The surface this nanobody covers runs along a helix, through a loop and onto neighbouring strands, mixing nonpolar side chains with a few charges. It belongs to a helix-turn-helix domain-containing protein from Sphingomonadales.

Target sequence: MPPRSGHPLHEANLPEPISMRINDACRFTGISRSTLYLLIASGDIEIIKLGASTLVVTESLRRFVNEKRRRAS

Starting nanobody: QVQLQESGGGLVQAGGSLRLSCTVSGRTISSLDVGWFRQAAGKGREFVAAMLDWAGGAYHTDSVKGRFTISKDSAKNTMYLQMNSLKPEDTAVYYCAHYDSDTVFSGFRNVSNWGQGTQVTVSS

Predicted structure:
């Protein structure tokens, strides 16, 4: 159970990105590019296709990592 | 209006091969993101493979990597799933699907159309 953070306002108020580019998602999670696309195809990770851009939904990354943490042995 | 029709299922012994076909009508398959899903008796539908050209090609779930290969043939407007080294756990109804190309991509939630399904049964 992670506690709700009580960070100082000027640093703690910087919002987490709502979405990020594929390369940033790979760097953010440590997941390889090919594995990320597999997870997108399977539905474990959500993206938004915006013209030629592909943006990974940050909440889906958090949900995926949290599910893996719960199952890790 | 996109319609999908699977064929190629059947009964095969373990270690055997099958090729599933999914013929697309209403749209050109080269403009679609397409995939294969399967559902074993008493279980939920699960992802098998997808062809996402915008993402560099084909993706396969871990349990089928090296054994199954997804492909498209634009001249025939058909997607294939070549299944080699089949195992009893591959027994399922196989569905072809196309993903909505302009919305959130999240597997089942973004599938616009499903085919009718084709049964694959792998005996020991």
């Amino acid at each position: 159970m992670p506690p709700r953070s009580g960070h100082p306002l000027h640093e703690a108020n910087l919002p987490e990105p709502i979405s990020m580019r594929i390369n940033d998602a790979c760097r953010f999670t440590g997941i390889s590019r090919s594995t990320l696309y597999l997870l997108i195809a399977s539905g474990d990770i959500e993206i938004i296709k915006l013209g030629a851009s592909t943006l990974v939904v940050t909440e889906s990354l958090r949900r995926f990592v949290n599910e893996k943490r719960r199952r890790a042995s | 209006q996109v319609q999908l029709q699977e064929s190629g299922g059947g009964l095969v012994q373990a270690g055997g091969s099958l090729r599933l076909s999914c013929t697309v009508s209403g749209r050109t398959i080269s403009s679609l993101d397409v995939g294969w899903f399967r559902q074993a008796a008493g279980k939920g539908r699960e992802f098998v493979a997808a062809m996402l050209d915008w993402a560099g090609g084909a993706y396969h779930t871990d349990s089928v990597k090296g054994r199954f290969t997804i492909s498209k043939d634009s001249a025939k407007n058909t997607m294939y799933l070549q299944m080699n080294s089949l195992k009893p756990e591959d027994t399922a109804v196989y569905y072809c699907a196309h993903y909505d190309s302009d919305t959130v991509f999240s597997g089942f939630r973004n599938v616009s159309n499903w085919g009718q399904g084709t049964q694959v049964t792998v005996s020991s």

All structures and outcomes here are computed, and none is confirmed by experiment. Numbering runs sequentially along each chain and follows no antibody scheme. Every change is made in the binder, on the best design so far.

At the start, the binder's framework F47 and CDR2 residues L52, A55 and Y59 lie against the target's helix, while W54 reaches from helix to strands. CDR3 meets the target's I40, A41, E46 and I47, and D33 in CDR1 pairs with its K49.

Is the variant with Y99->L and F105->H in CDR3 worth pursuing for binding? No, it is predicted to bind worse. Y99 hydrogen-bonds to the backbone of target A41, which leucine's side chain cannot do, and F105 rests on target I40 and I47, nonpolar partners for a more polar histidine. Either loss could matter, but the variant's placement is uncertain.

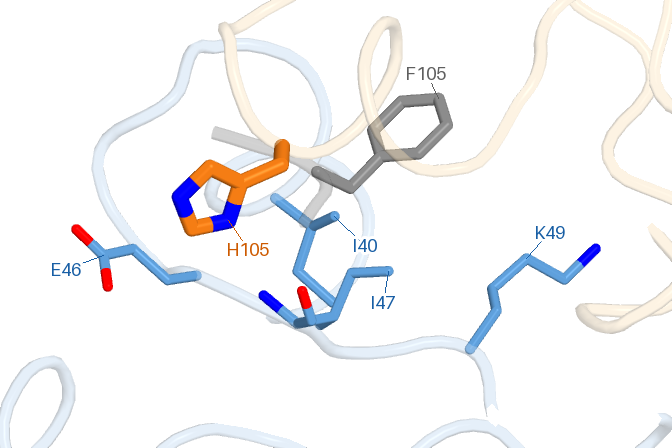
F105->H beside target I40, E46, I47 and K49, with the old side chain gray, the new one orange and target residues blue. Only one of the repeated predictions is pictured each time, with dashes for its possible hydrogen bonds; the description keeps to bonds found in a majority of the models.

Might the CDR3 variant with G107->P and R109->H be expected to bind more poorly? Yes, poorer binding is expected. G107 only grazes the target, while R109 forms a salt bridge with target E46, close to the like charge of target R63. Proline may restrict the loop and histidine is mostly uncharged, but no dependable pose emerges to show which matters.

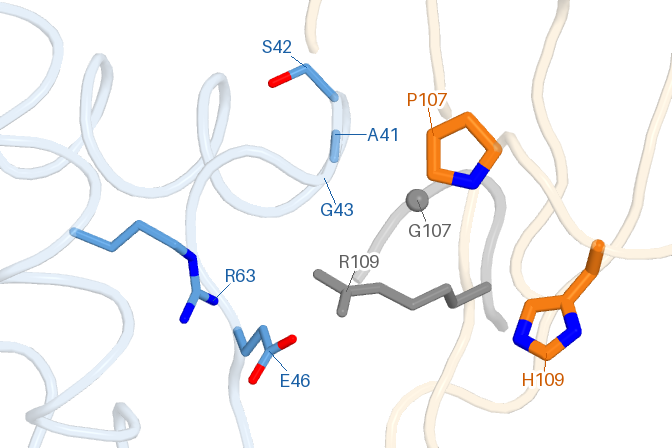
G107->P and R109->H, laid onto the earlier pose, near target A41, S42, G43, E46 and R63.

Would D33->G in CDR1 with R109->N in CDR3 disrupt binding? No, predicted binding looks undisturbed. The salt bridges to target K49 and E46 both disappear: G33 makes no lasting contact, and N109 just brushes target I40, S42 and G43. These charge pairs seem dispensable here, perhaps because water competes for exposed charges.

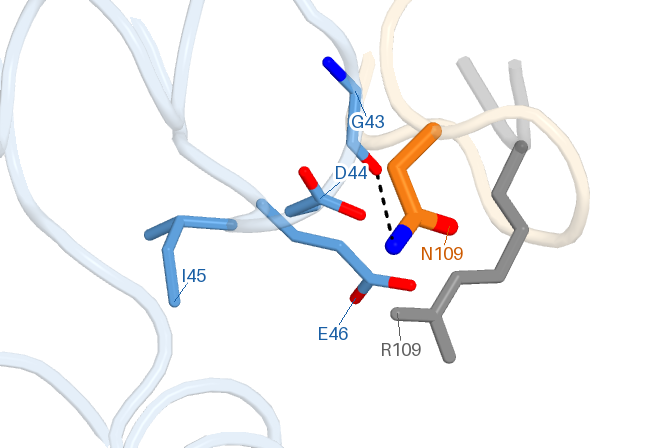
R109->N near target G43, D44, I45 and E46, with the old binder laid onto the new pose.

Is the CDR3 pair V104->I and F105->M worth pursuing? Not for binding, which is predicted to stay about the same. Position 104 trades packing on target E46 for a light touch on I47. M105 loses target I40 but keeps the packing and backbone hydrogen bond with I47, so a flexible nonpolar chain appears adequate there.

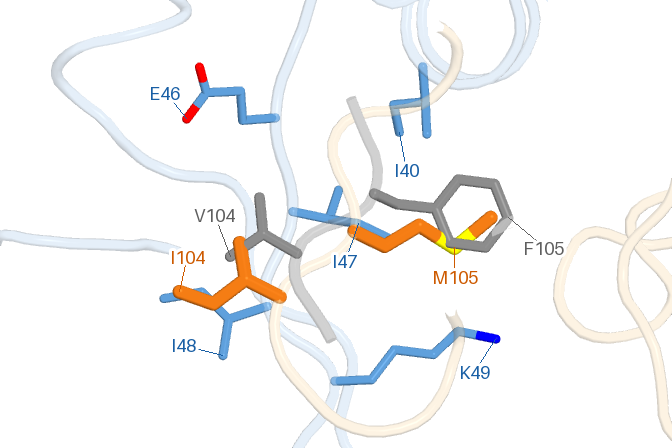
V104->I and F105->M beside target I40, E46, I47, I48 and K49.

Might W54->F in CDR2 be expected to weaken binding? No, it should be similar. The tryptophan lies against target Y37, I47, K49 and T54. Phenylalanine offers a smaller aromatic face that could serve the same purpose, though this variant's contacts cannot be read with confidence.

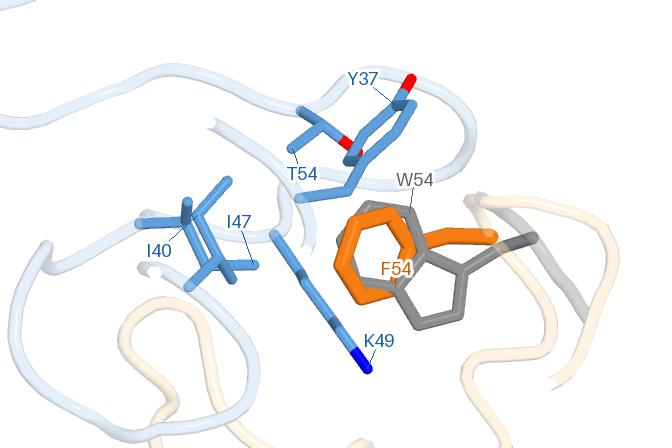
W54->F among target Y37, I40, I47, K49 and T54.

Would F105->I with S106->F in CDR3 disrupt binding? No, the prediction hardly moves. Position 105, originally against target I40 and I47, stays nonpolar, while a large ring replaces the serine that sits against target E46. The pose is too uncertain to tell whether these changes are harmless or offset each other.

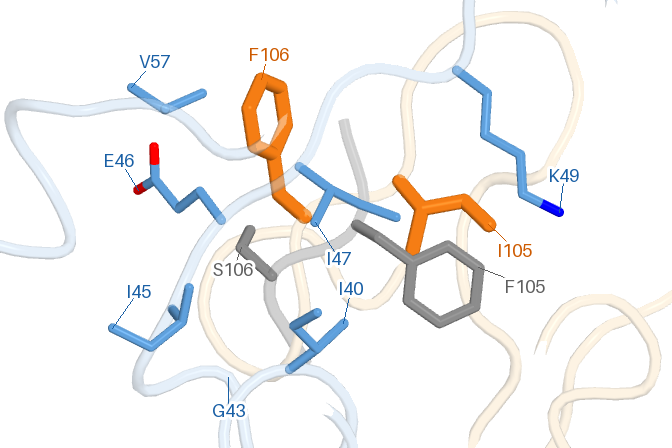
F105->I and S106->F near target I40, E46, I47 and K49.

Is A50->I in CDR2 with F105->L in CDR3 worth pursuing? No, weaker binding is predicted. A50 sits just within reach of target A41, so isoleucine may crowd the helix, while leucine removes the ring from target I40 and I47. The tolerance of other nonpolar chains at 105 casts suspicion on A50->I, but neither change is isolated and the pose is unreliable.

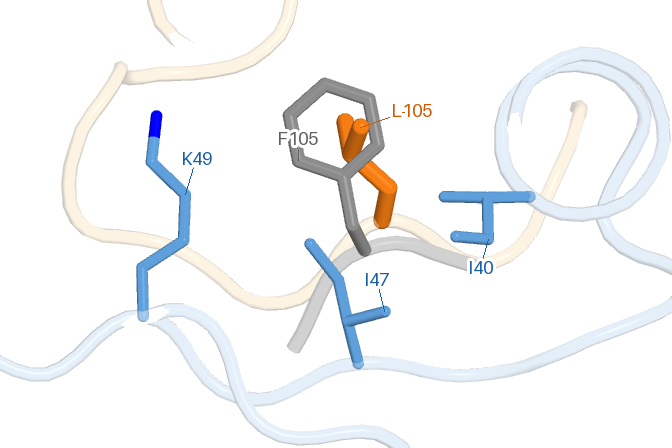
F105->L beside target I40, I47 and K49.

Might W54->L with Y59->N in CDR2 be expected to bind more poorly? Yes, a drop is expected. Two aromatic side chains go at once: W54 from the patch around target Y37 and I47, and Y59 from target S34, Y37 and L38. Smaller replacements plausibly cover less of this surface, although the variant has no clear placement.

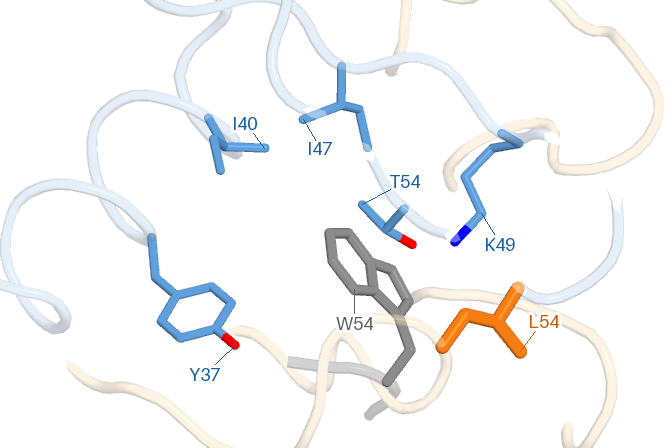
W54->L among target Y37, I40, I47, K49 and T54.

Would A55->L in CDR2 disrupt binding? Yes, the prediction is for weaker binding. Alanine's methyl group sits directly against target Y37. Leucine may be too large for that space, an inference that the uncertain new pose cannot confirm.

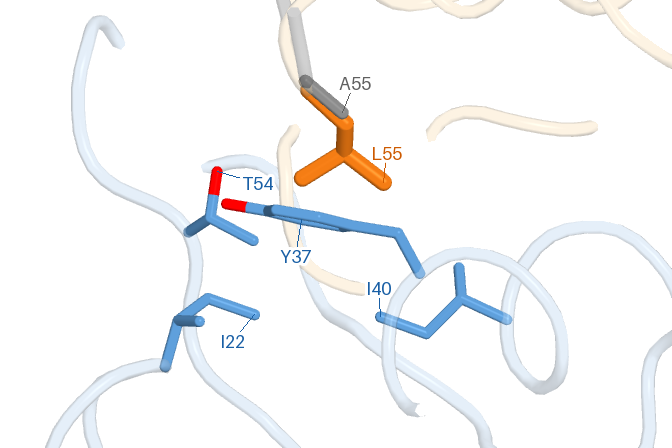
A55->L, laid onto the earlier pose, near target I22, Y37, I40 and T54.

Is the CDR3 variant with F105->Y and F108->G worth pursuing? Yes, it is predicted to bind better and becomes the best design so far. Y105 gives up phenylalanine's contacts with target I40 and I47, and position 108 has no consistent contact before or after. The contacts do not explain the gain, though glycine might let the loop settle differently.

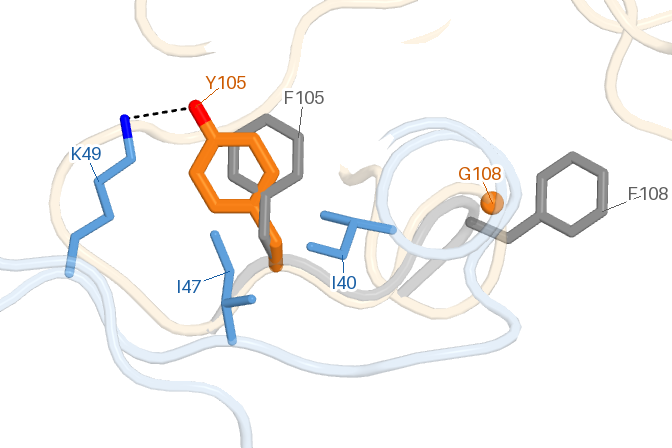
F105->Y and F108->G, with target I40, I47 and K49.

Might W54->F in CDR2 with D100->G in CDR3 be expected to bind more poorly? No, it should bind far better, and both changes are carried forward. F54 keeps target Y37, I47, K49 and T54, losing only I40, which W54 also reaches in the preceding design. G100 lightly touches target K49, where the aspartate had no stable contact.

Elsewhere, binder Y99 gains a backbone hydrogen bond to target K49, and binder N110 now packs against target E46 and I47. Since W54->F alone is neutral in the starting design, glycine may be helping CDR3 approach the strand, but this step does not separate the two changes.

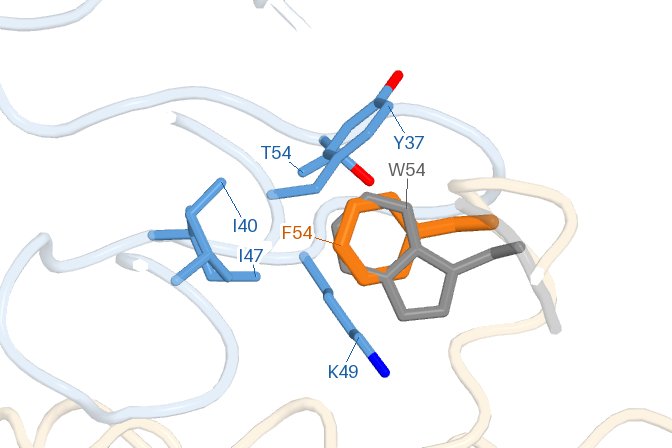
W54->F beside target Y37, I40, I47, K49 and T54.

Would F54->I with A55->S in CDR2 disrupt binding? Yes, predicted binding falls. Of the ring's partners, I54 retains only target Y37, which S55 also still touches. Binder N110 loses its packing on target E46 and I47 too, suggesting that changes in CDR2 can unsettle CDR3.

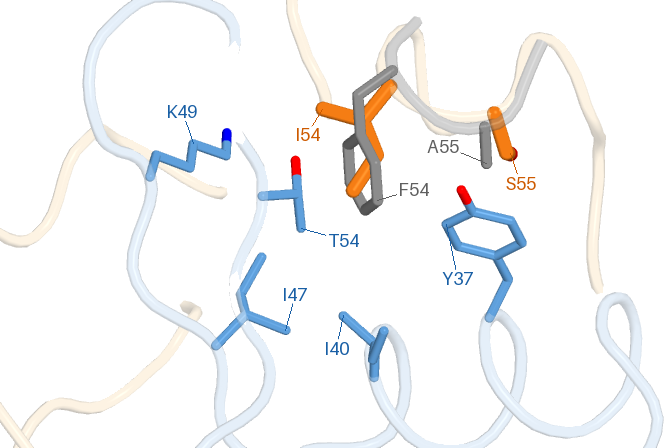
F54->I and A55->S near target Y37, I40, I47, K49 and T54.

Is D102->S in CDR3 worth pursuing? Yes, better binding is predicted, and the change is kept. Neither side chain holds a contact with the target, and binder F37 even loses its packing on target S42. Removing a negative charge may affect the loop indirectly, but the contacts leave the gain unexplained.

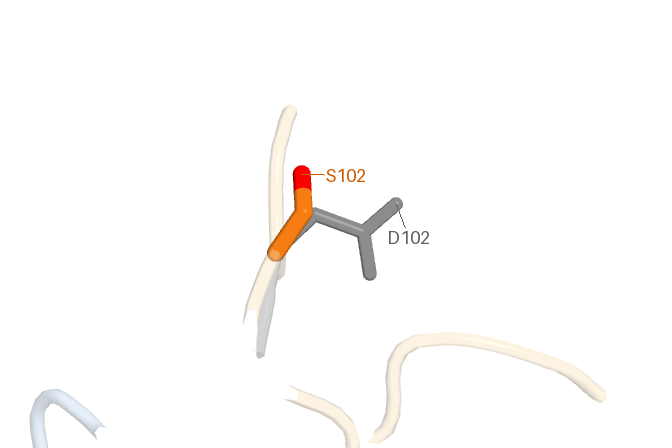
D102->S, with no target residue close enough to be drawn.

Might D53->E in CDR2 with T103->S in CDR3 be expected to weaken binding? No, binding should be much the same. Both changes are conservative, and neither position engages the target steadily before or after.

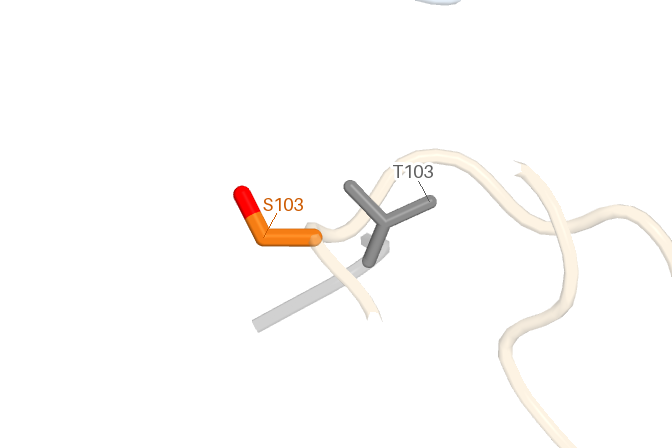
T103->S, with no target residue near enough to appear.

Would D53->E in CDR2 with R109->S in CDR3 disrupt binding? No, it looks undisturbed in the prediction. Position 53 again stays out of steady contact. In the best design so far, R109 has no salt bridge and merely skims target G43, as serine does, so there seems little to lose.

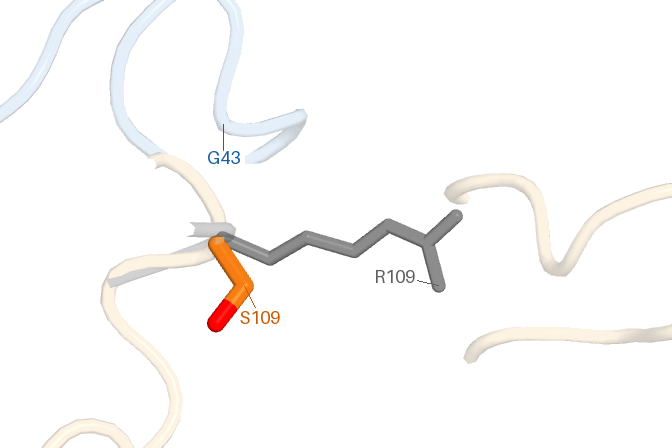
R109->S near target G43.

Is F54->I in CDR2 worth pursuing on its own? No, it is predicted to bind far worse. I54 packs on target I22, Y37 and T54 and forms a backbone hydrogen bond to Y37, while binder Y59 gains contact with target S34. Yet position 54 loses target I47 and K49, suggesting that a branched chain cannot span helix and strand as a flat ring does.

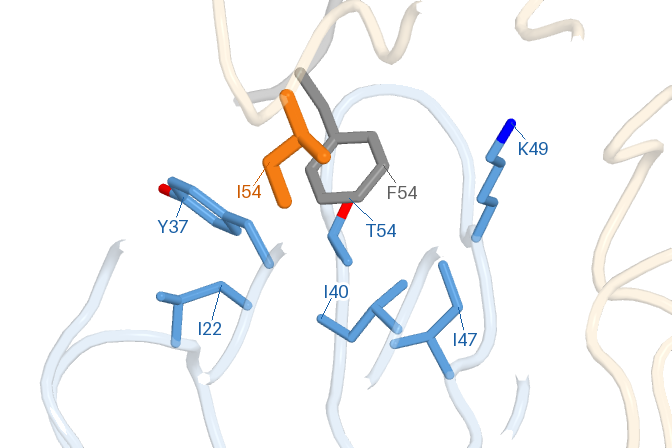
F54->I among target I22, Y37, I40, I47, K49 and T54.

The best design overall carries W54->F, D100->G, D102->S, F105->Y and F108->G. It is predicted to bind far better than the start, with moderate confidence in the modelled interface.

Final sequence: QVQLQESGGGLVQAGGSLRLSCTVSGRTISSLDVGWFRQAAGKGREFVAAMLDFAGGAYHTDSVKGRFTISKDSAKNTMYLQMNSLKPEDTAVYYCAHYGSSTVYSGGRNVSNWGQGTQVTVSS

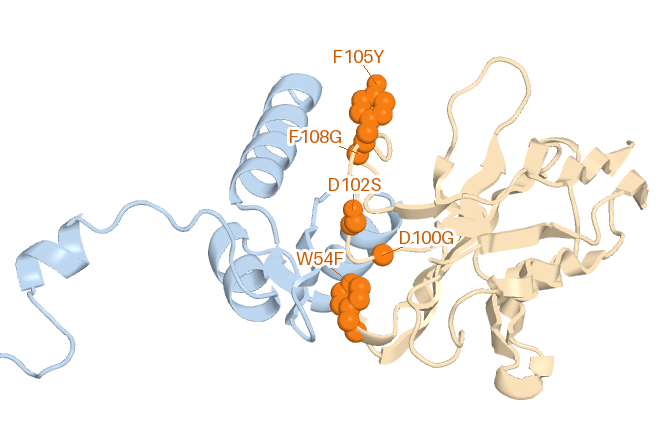
The final complex, with the target pale blue, the binder pale orange and side chains that differ from the start as orange spheres.

What does this target want from a binder? The predictions favor an aromatic ring at binder position 54 spanning target Y37, I47, K49 and T54, with a small residue at 55 against Y37. Binder F47, L52 and Y59 supply nonpolar cover for the helix, though none is tested alone. In CDR3, Y99 hydrogen-bonds to the backbone of target A41 and through its own backbone to K49, while N110, itself never varied, bonds to the backbone of target I40, I45 and I47.

The favored CDR3 also has glycines at 100 and 108, serine at 102 and tyrosine at 105, whose benefit may be indirect. Salt bridges appear less important, although binder D33 still pairs with target K49. The predictions argue against branched aliphatic chains at 54 and bulk at 55 and, less certainly, against enlarging A50, putting proline at 107, or giving up the tyrosines at 59 and 99.